Mutating a minibinder against a LuxR family regulator

The target is a LuxR family transcriptional regulator from Intrasporangium, possibly just one domain of it.

Target sequence: MTEGQAPSQVHSLGDLVPVSSRHHDAASAGIVDLAEAAREAIEAARASKHGKGTRVLWTGPHQRLVVVGLTAGAKLAEHASPPAASLQVLAGTVRLCAGDEAEWVVRSGEVVAIPPERHAVDAVTESAFVLTVSLDPHGAL

Starting minibinder: MLSLEEMLAKIDDPEVAKAFLETYEYFRRKIDEYYRRYKESGSEEDKREFLDIVKRAYNFIEFFMEIMAND

Predicted starting complex, target first:
Amino acid sequence: MTEGQAPSQVHSLGDLVPVSSRHHDAASAGIVDLAEAAREAIEAARASKHGKGTRVLWTGPHQRLVVVGLTAGAKLAEHASPPAASLQVLAGTVRLCAGDEAEWVVRSGEVVAIPPERHAVDAVTESAFVLTVSLDPHGAL
Amino acid sequence: MLSLEEMLAKIDDPEVAKAFLETYEYFRRKIDEYYRRYKESGSEEDKREFLDIVKRAYNFIEFFMEIMAND
């Protein structure tokens, strides 16, 4: 009970916790440990035939977040780009390539927007990165 | 492009497969919605939007298969 301050719409300390801030229906029920997710993605990559491991961080109504682990020299082969995505490196170094001429070397702690053209990713070193992808074309553009 | 069942068979982790399926179903619903709009209006703009969402869906599915498949 707060002394001397009782707004007419607040009847207990529990009333001060916004109900909307608790969205208990959220798939992300808790905080994700990115360092642990990166380690697990790399361990999955080491056990994988193609040197790639993926962990889902969460799925929102219009958003996907995943972490990808790659062993050194492993790659995501050339593929089409979604309209809005970013690649954020948690560990190691990757090379993002688009077309014949565009290349980004992305290191731990750095983030790059994924270009709108077809692109590939290859691991310069053993690495883990987060992909953030928007699914809502009218909301993402 | 592989069938949905063939694509899911290439994804070992159940949580990853679930996320892929949810994405696939999102785009299937969007394609159905835009197709219905085009069939009702017959307009060139609705036709273009329908074809565009089909292309985007194809591109998204290719992108997610590259990320999520463990073949």
């Amino acid at each position: 009970m707060t002394e001397g301050q009782a707004p007419s719409q607040v009847h207990s300390l529990g009333d001060l916790v916004p109900v909307s801030s608790r969205h208990h229906d959220a798939a992300s029920a808790g905080i994700v440990d990115l360092a642990e997710a990166a380690r697990e993605a790399i361990e999955a990559a080491r056990a994988s035939k193609h040197g790639k491991g993926t962990r889902v961080l969460w799925t929102g109504p219009h958003q996907r977040l995943v972490v990808v682990g790659l062993t050194a020299g492993a790659k995501l082969a050339e593929h089409a780009s979604p309209p809005a995505a970013s690649l954020q490196v948690l560990a190691g170094t990757v090379r993002l390539c688009a077309g014949d001429e565009a290349e980004w070397v992305v290191r731990s702690g750095e983030v790059v927007a994924i270009p709108p053209e077809r692109h590939a990713v290859d691991a310069v070193t053993e690495s883990a990165f987060v992909l953030t992808v928007s699914l809502d074309p009218h909301g993402a553009l | 492009m592989l069938s949905l069942e063939e694509m899911l068979a290439k994804i070992d982790d159940p949580e990853v497969a679930k996320a892929f399926l949810e994405t696939y179903e999102y785009f299937r619903r969007k394609i159905d919605e835009y197709y219905r709009r085009y069939k009702e209006s017959g307009s060139e703009e609705d036709k273009r939007e329908f074809l565009d969402i089909v292309k985007r869906a194809y591109n998204f599915i290719e992108f997610f298969m590259e990320i999520m498949a463990n073949d």

All structures and effects on binding described here were computed, and none was measured.

Step 1 was M68F, and the short version was weaker predicted binding. In the starting design, the first baseline, binder M68 on helix 3 only grazed target K52, T54 and V66. With phenylalanine, the binder could not be placed reliably, perhaps because a rigid ring fitted less easily than flexible methionine.

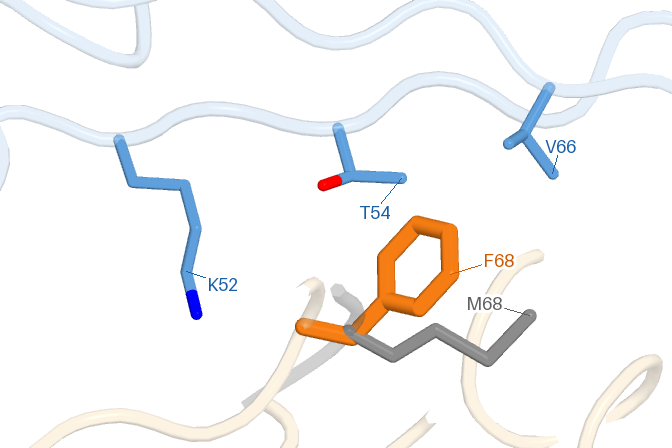
M68F near target K52, T54 and V66, with the old side chain gray, the new one orange and target residues blue. Each close-up shows one of several predicted models, with close polar atoms joined by dashes; some don't hold up in repeat predictions, and the text doesn't count them.

Step 2 combined F63S, I67V and A69L, a predicted regression from the baseline. Binder F63 had rested against target H79, P82, I114, H119 and V133, while the backbones of I67 and A69 hydrogen-bonded to target T54 and K52, respectively. The variant's position was uncertain. Losing the large ring was a plausible cause, but the mutations were not separated.

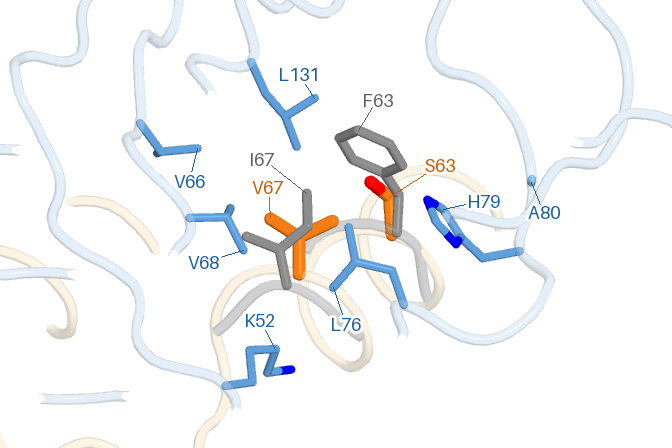
I67V and F63S, with target residues including V66, L76, H79 and L131.

Step 3, Y26Q, probably impaired binding in the model. Binder Y26, on helix 2, had lain against target L135 and hydrogen-bonded to its backbone. Glutamine can form hydrogen bonds but offers little nonpolar surface, which may explain why no convincing complex emerged.

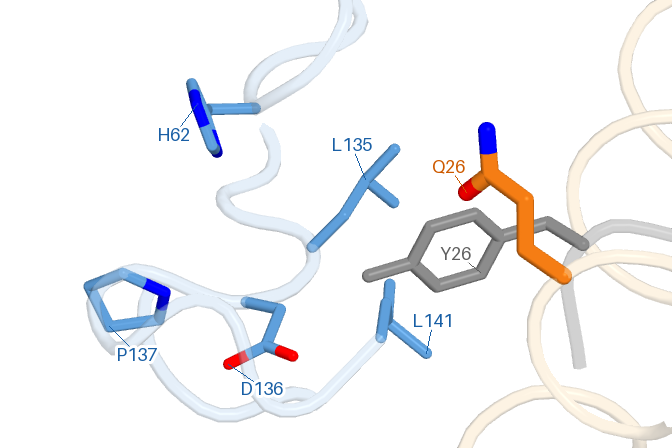
Y26Q beside target H62, L135, D136 and P137.

For step 4, F27Y, the prediction was essentially unchanged binding. Both rings leaned on target L135, and the added hydroxyl found no target partner. The baseline kept F27.

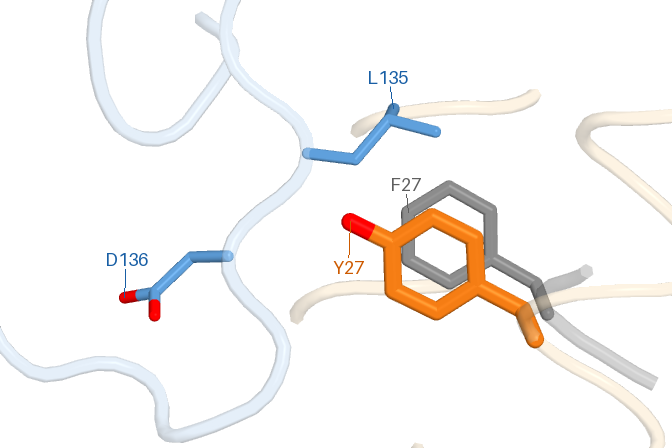
F27Y beside target L135 and D136.

Step 5 paired Y26L with R56N and was computed to fall behind the baseline. It removed both the binder's tyrosine at target L135 and its helix 3 arginine against target P137. Either loss could have mattered, and the modelled complex was too uncertain to show replacement contacts.

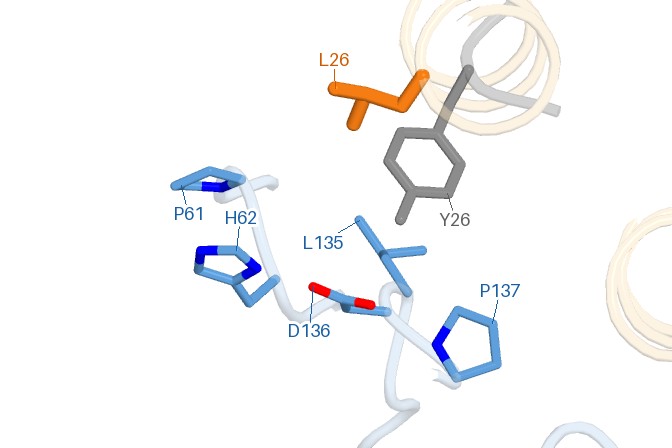
Y26L near target H62, L135 and P137.

Step 6, R56E, brought a large predicted impairment, with no dependable binding position. Glutamate reversed the charge and shortened the side chain that had rested on target P137. The contacts did not reveal which change mattered.

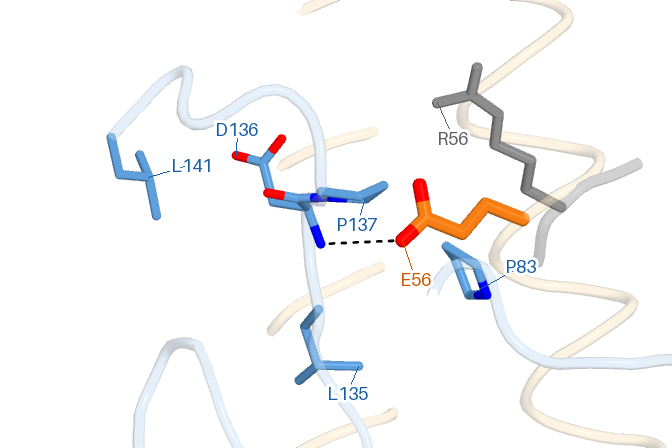
R56E near target P83, D136 and P137.

Step 7 was F64I: in short, worse expected binding. Binder F64 had packed against target R64, V133 and L135, whereas the variant had no well-defined placement. Isoleucine is also hydrophobic, so the ring's size or flat shape may have been important.

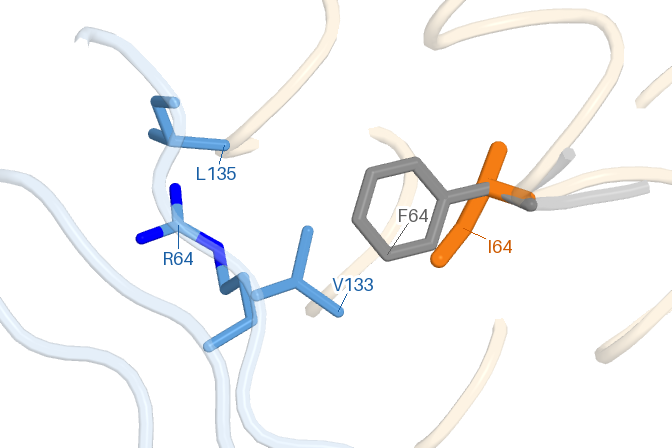
F64I with target R64, V133 and L135.

Step 8, A19M, was a large predicted improvement on the baseline. The binder's alanine on helix 2 had reached only target V56, but methionine also touched T59, R64 and V66. Its long, flexible side chain probably filled vacant space over these strands. Nearby, binder D13 and V16 gained contact with target R55, and E15 with V56. This variant became the baseline.

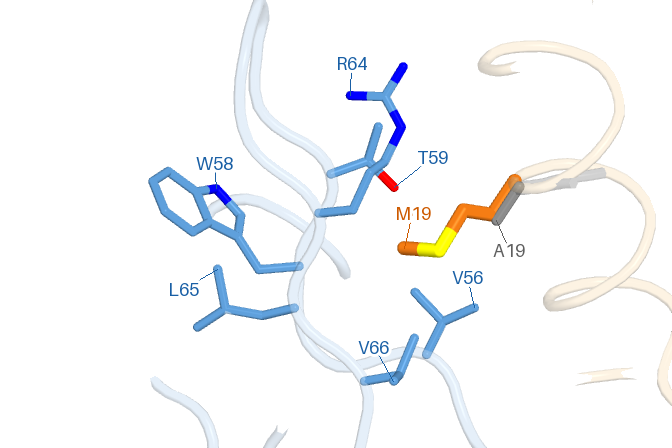
A19M with target residues including V56, T59, R64 and V66.

Step 9, T23A, was a probable setback for modelled binding. Alanine retained the binder's contact with target L135 but lacked the hydroxyl to hydrogen-bond with target R64. Binder D13 also lost its salt bridge to target R55. Small gains along helix 3 apparently did not compensate, and T23 stayed.

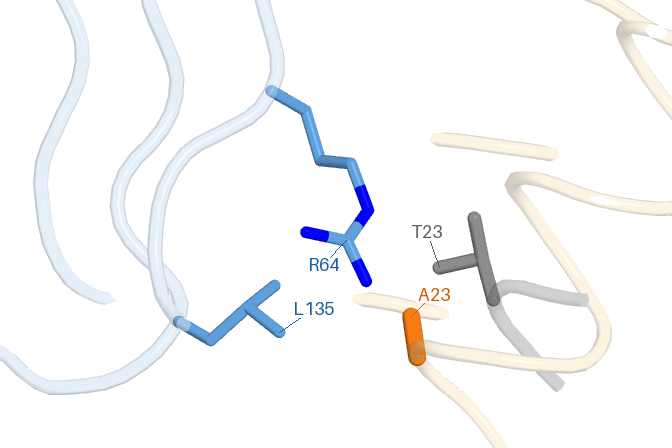
T23A beside target R64 and L135.

For step 10, V16N with F27Y, the short version was stronger predicted binding. Binder position 16 traded packing on target T54, R55 and V56 for a hydrogen bond to the T54 backbone, a natural partner for an amide. Y27 now hydrogen-bonded to the backbone of target L135, and binder E66 gained a salt bridge to target K52. F27Y alone had been neutral, but on a different baseline, so neither mutation could take sole credit. Both were carried forward.

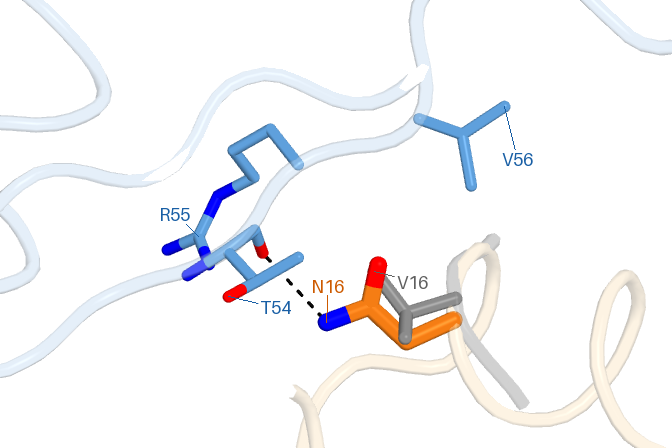
V16N beside target T54, R55 and V56.

Step 11 combined R56D, I67V and D71N, a computed advance over the baseline. Binder D56 kept the contact arginine had by then made with target P83 and added a hydrogen bond to H138, despite lying near the like-charged D136. V67 still touched target T54 and L131 but no longer L76. At the binder's tail, N71 gave up a backbone hydrogen bond to target H50, packed on K52 and G53, and hydrogen-bonded to both the backbone and side chain of T54.

Unlike aspartate, asparagine can donate hydrogen bonds through its side chain, which may have helped, although no mutation was isolated. The result also cautioned against reading step 6 as a ban on negative charge. All three mutations entered the baseline.

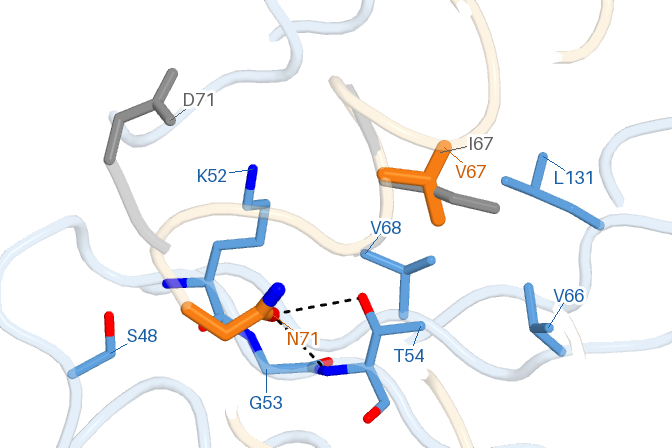
I67V and D71N near target K52, G53, T54 and L131, with the old binder laid onto the new pose.

Step 12, E49L, was probably a wash for predicted binding. The binder's glutamate had no consistent target partner, and leucine merely brushed target H138, suggesting a peripheral position. Binder Y34 gained a hydrogen bond to target D136, but the baseline stood.

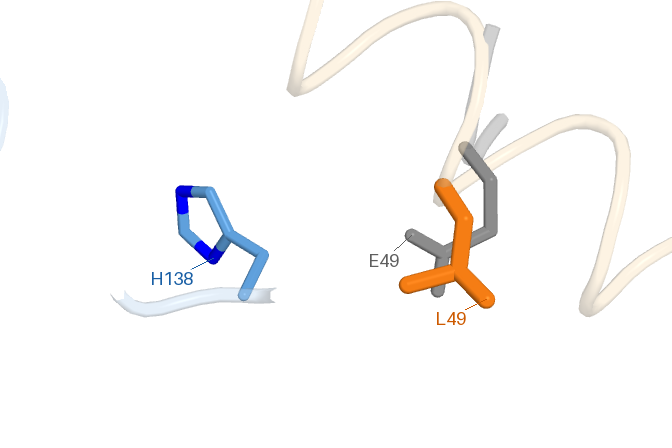
E49L near target H138.

Step 13 brought together N16A, E66F and N70D, and the upshot was poorer expected binding. Binder A16 lost the hydrogen bond to the target's T54 backbone. F66 still packed on target L76, A77 and H79 but could not reproduce glutamate's hydrogen bond to the A77 backbone. D70 lost asparagine's contacts with target H50. Any of these losses could have contributed, and the set was dropped.

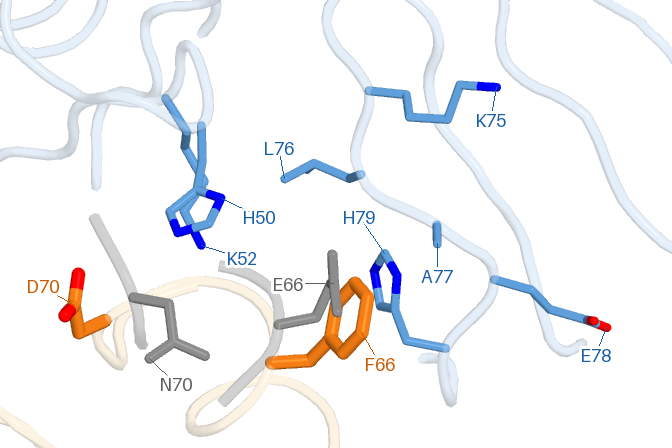
E66F and N70D with target residues including H50, K52, L76, A77 and H79.

Step 14, F60T, was predicted to improve on the baseline. Binder F60 had packed broadly against the target in the starting design, but by now had no stable contact. Threonine touched target P82, binder F63 regained target I114, and E66 recovered the K52 salt bridge lost in step 11. The smaller residue may have let helix 3 settle better, even though hydrogen bonds to target H138 and A80 disappeared. T60 joined the baseline.

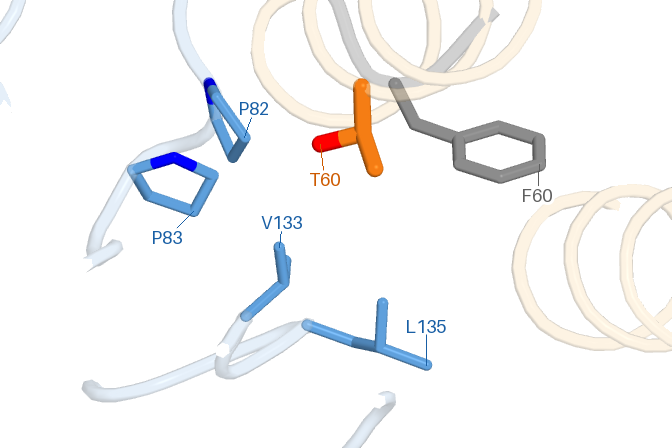
F60T near target P82, P83, V133 and L135.

Step 15, E62L, probably made no difference in the model. Leucine kept the binder's contact with target A80 but lost H79 and the salt bridge to R118, suggesting that this charge pair contributed little. The baseline retained E62.

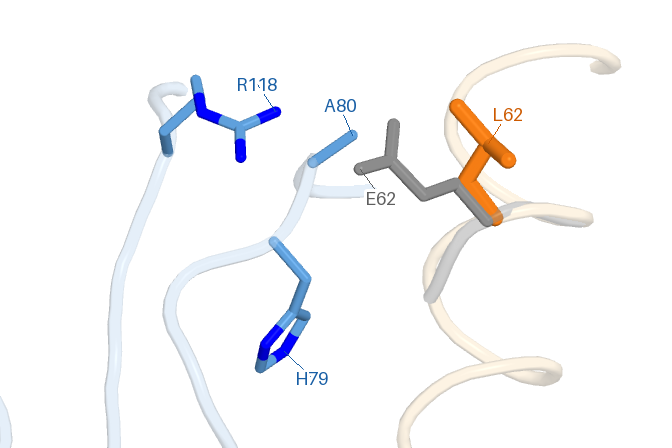
E62L beside target H79, A80 and R118.

Step 16 was Y26F, F63Y and N70V: in brief, weaker predicted binding. Binder F26 still packed on target H62 and L135 and added D136, but lost tyrosine's hydrogen bond to H62. Y63 kept the same neighbours while bringing a hydroxyl into a largely nonpolar pocket. V70 left target H50, and binder N71 lost its hydrogen bond to the target's T54 backbone. The blame could not be divided, and none was kept.

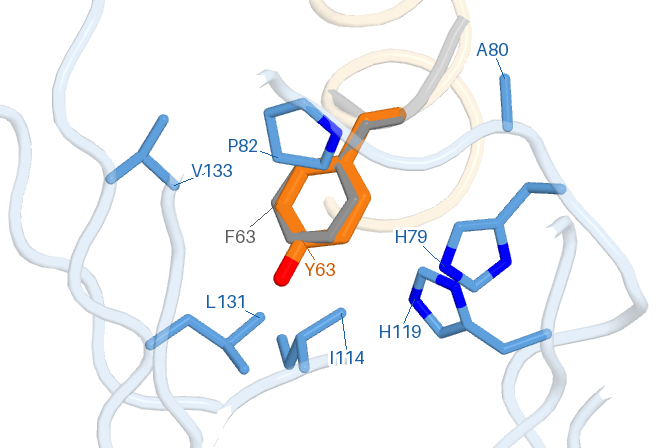
F63Y among target H79, P82, I114, H119, L131 and V133.

Step 17, E22D, left predicted binding level with the baseline. The binder's glutamate had only skimmed target T59 and R64, whereas aspartate formed a salt bridge with R64. The contacts did not explain why this brought no benefit, and E22 stayed.

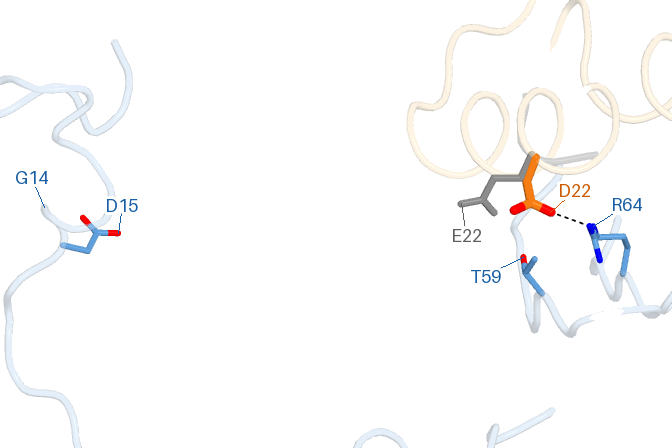
E22D near target T59 and R64.

The best design overall came from step 14 and carried V16N, A19M, F27Y, R56D, F60T, I67V and D71N. Its interface was modelled with confidence, and its predicted binding was far better than at the start.

Final minibinder: MLSLEEMLAKIDDPENAKMFLETYEYYRRKIDEYYRRYKESGSEEDKREFLDIVKDAYNTIEFFMEVMANN

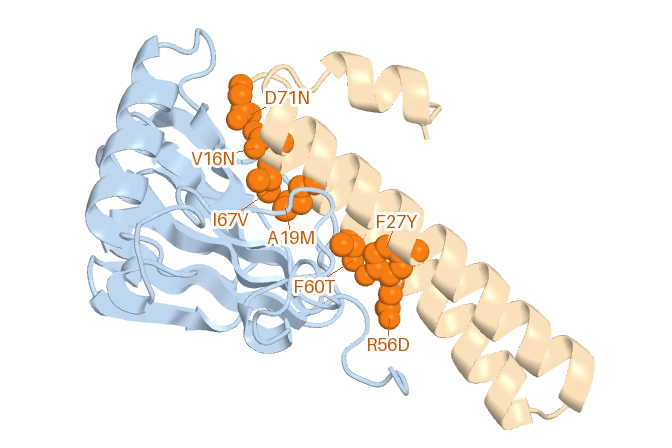
The final complex, with the target pale blue, the binder pale orange and side chains that differ from the start as orange spheres.

The predictions favored nonpolar bulk at specific binder positions: methionine at 19 over target V56, R64 and V66, and phenylalanine at 64 against target R64 and V133. F63 filled the pocket of target H79, P82, I114, H119, L131 and V133, although it was never mutated alone. Position 60 did better with a small threonine beside target P82, once its ring had lost contact.

Around that core, the predictions favored hydrogen-bonding side chains. Binder T23 met target R64, while Y26 and Y27 covered target L135 and bonded to H62 and the L135 backbone, respectively. On evidence from combined mutations only, asparagines at 16 and 71 suited target T54, E66 suited K52 and A77, and N70 suited H50.

The changes to avoid, by these predictions, were replacing Y26, removing the hydroxyl at 23 or the ring at 64, adding a ring at 68, and glutamate at 56, although aspartate there was tolerated in a later combination. Making or breaking a salt bridge at binder 22 or 62 had little computed effect.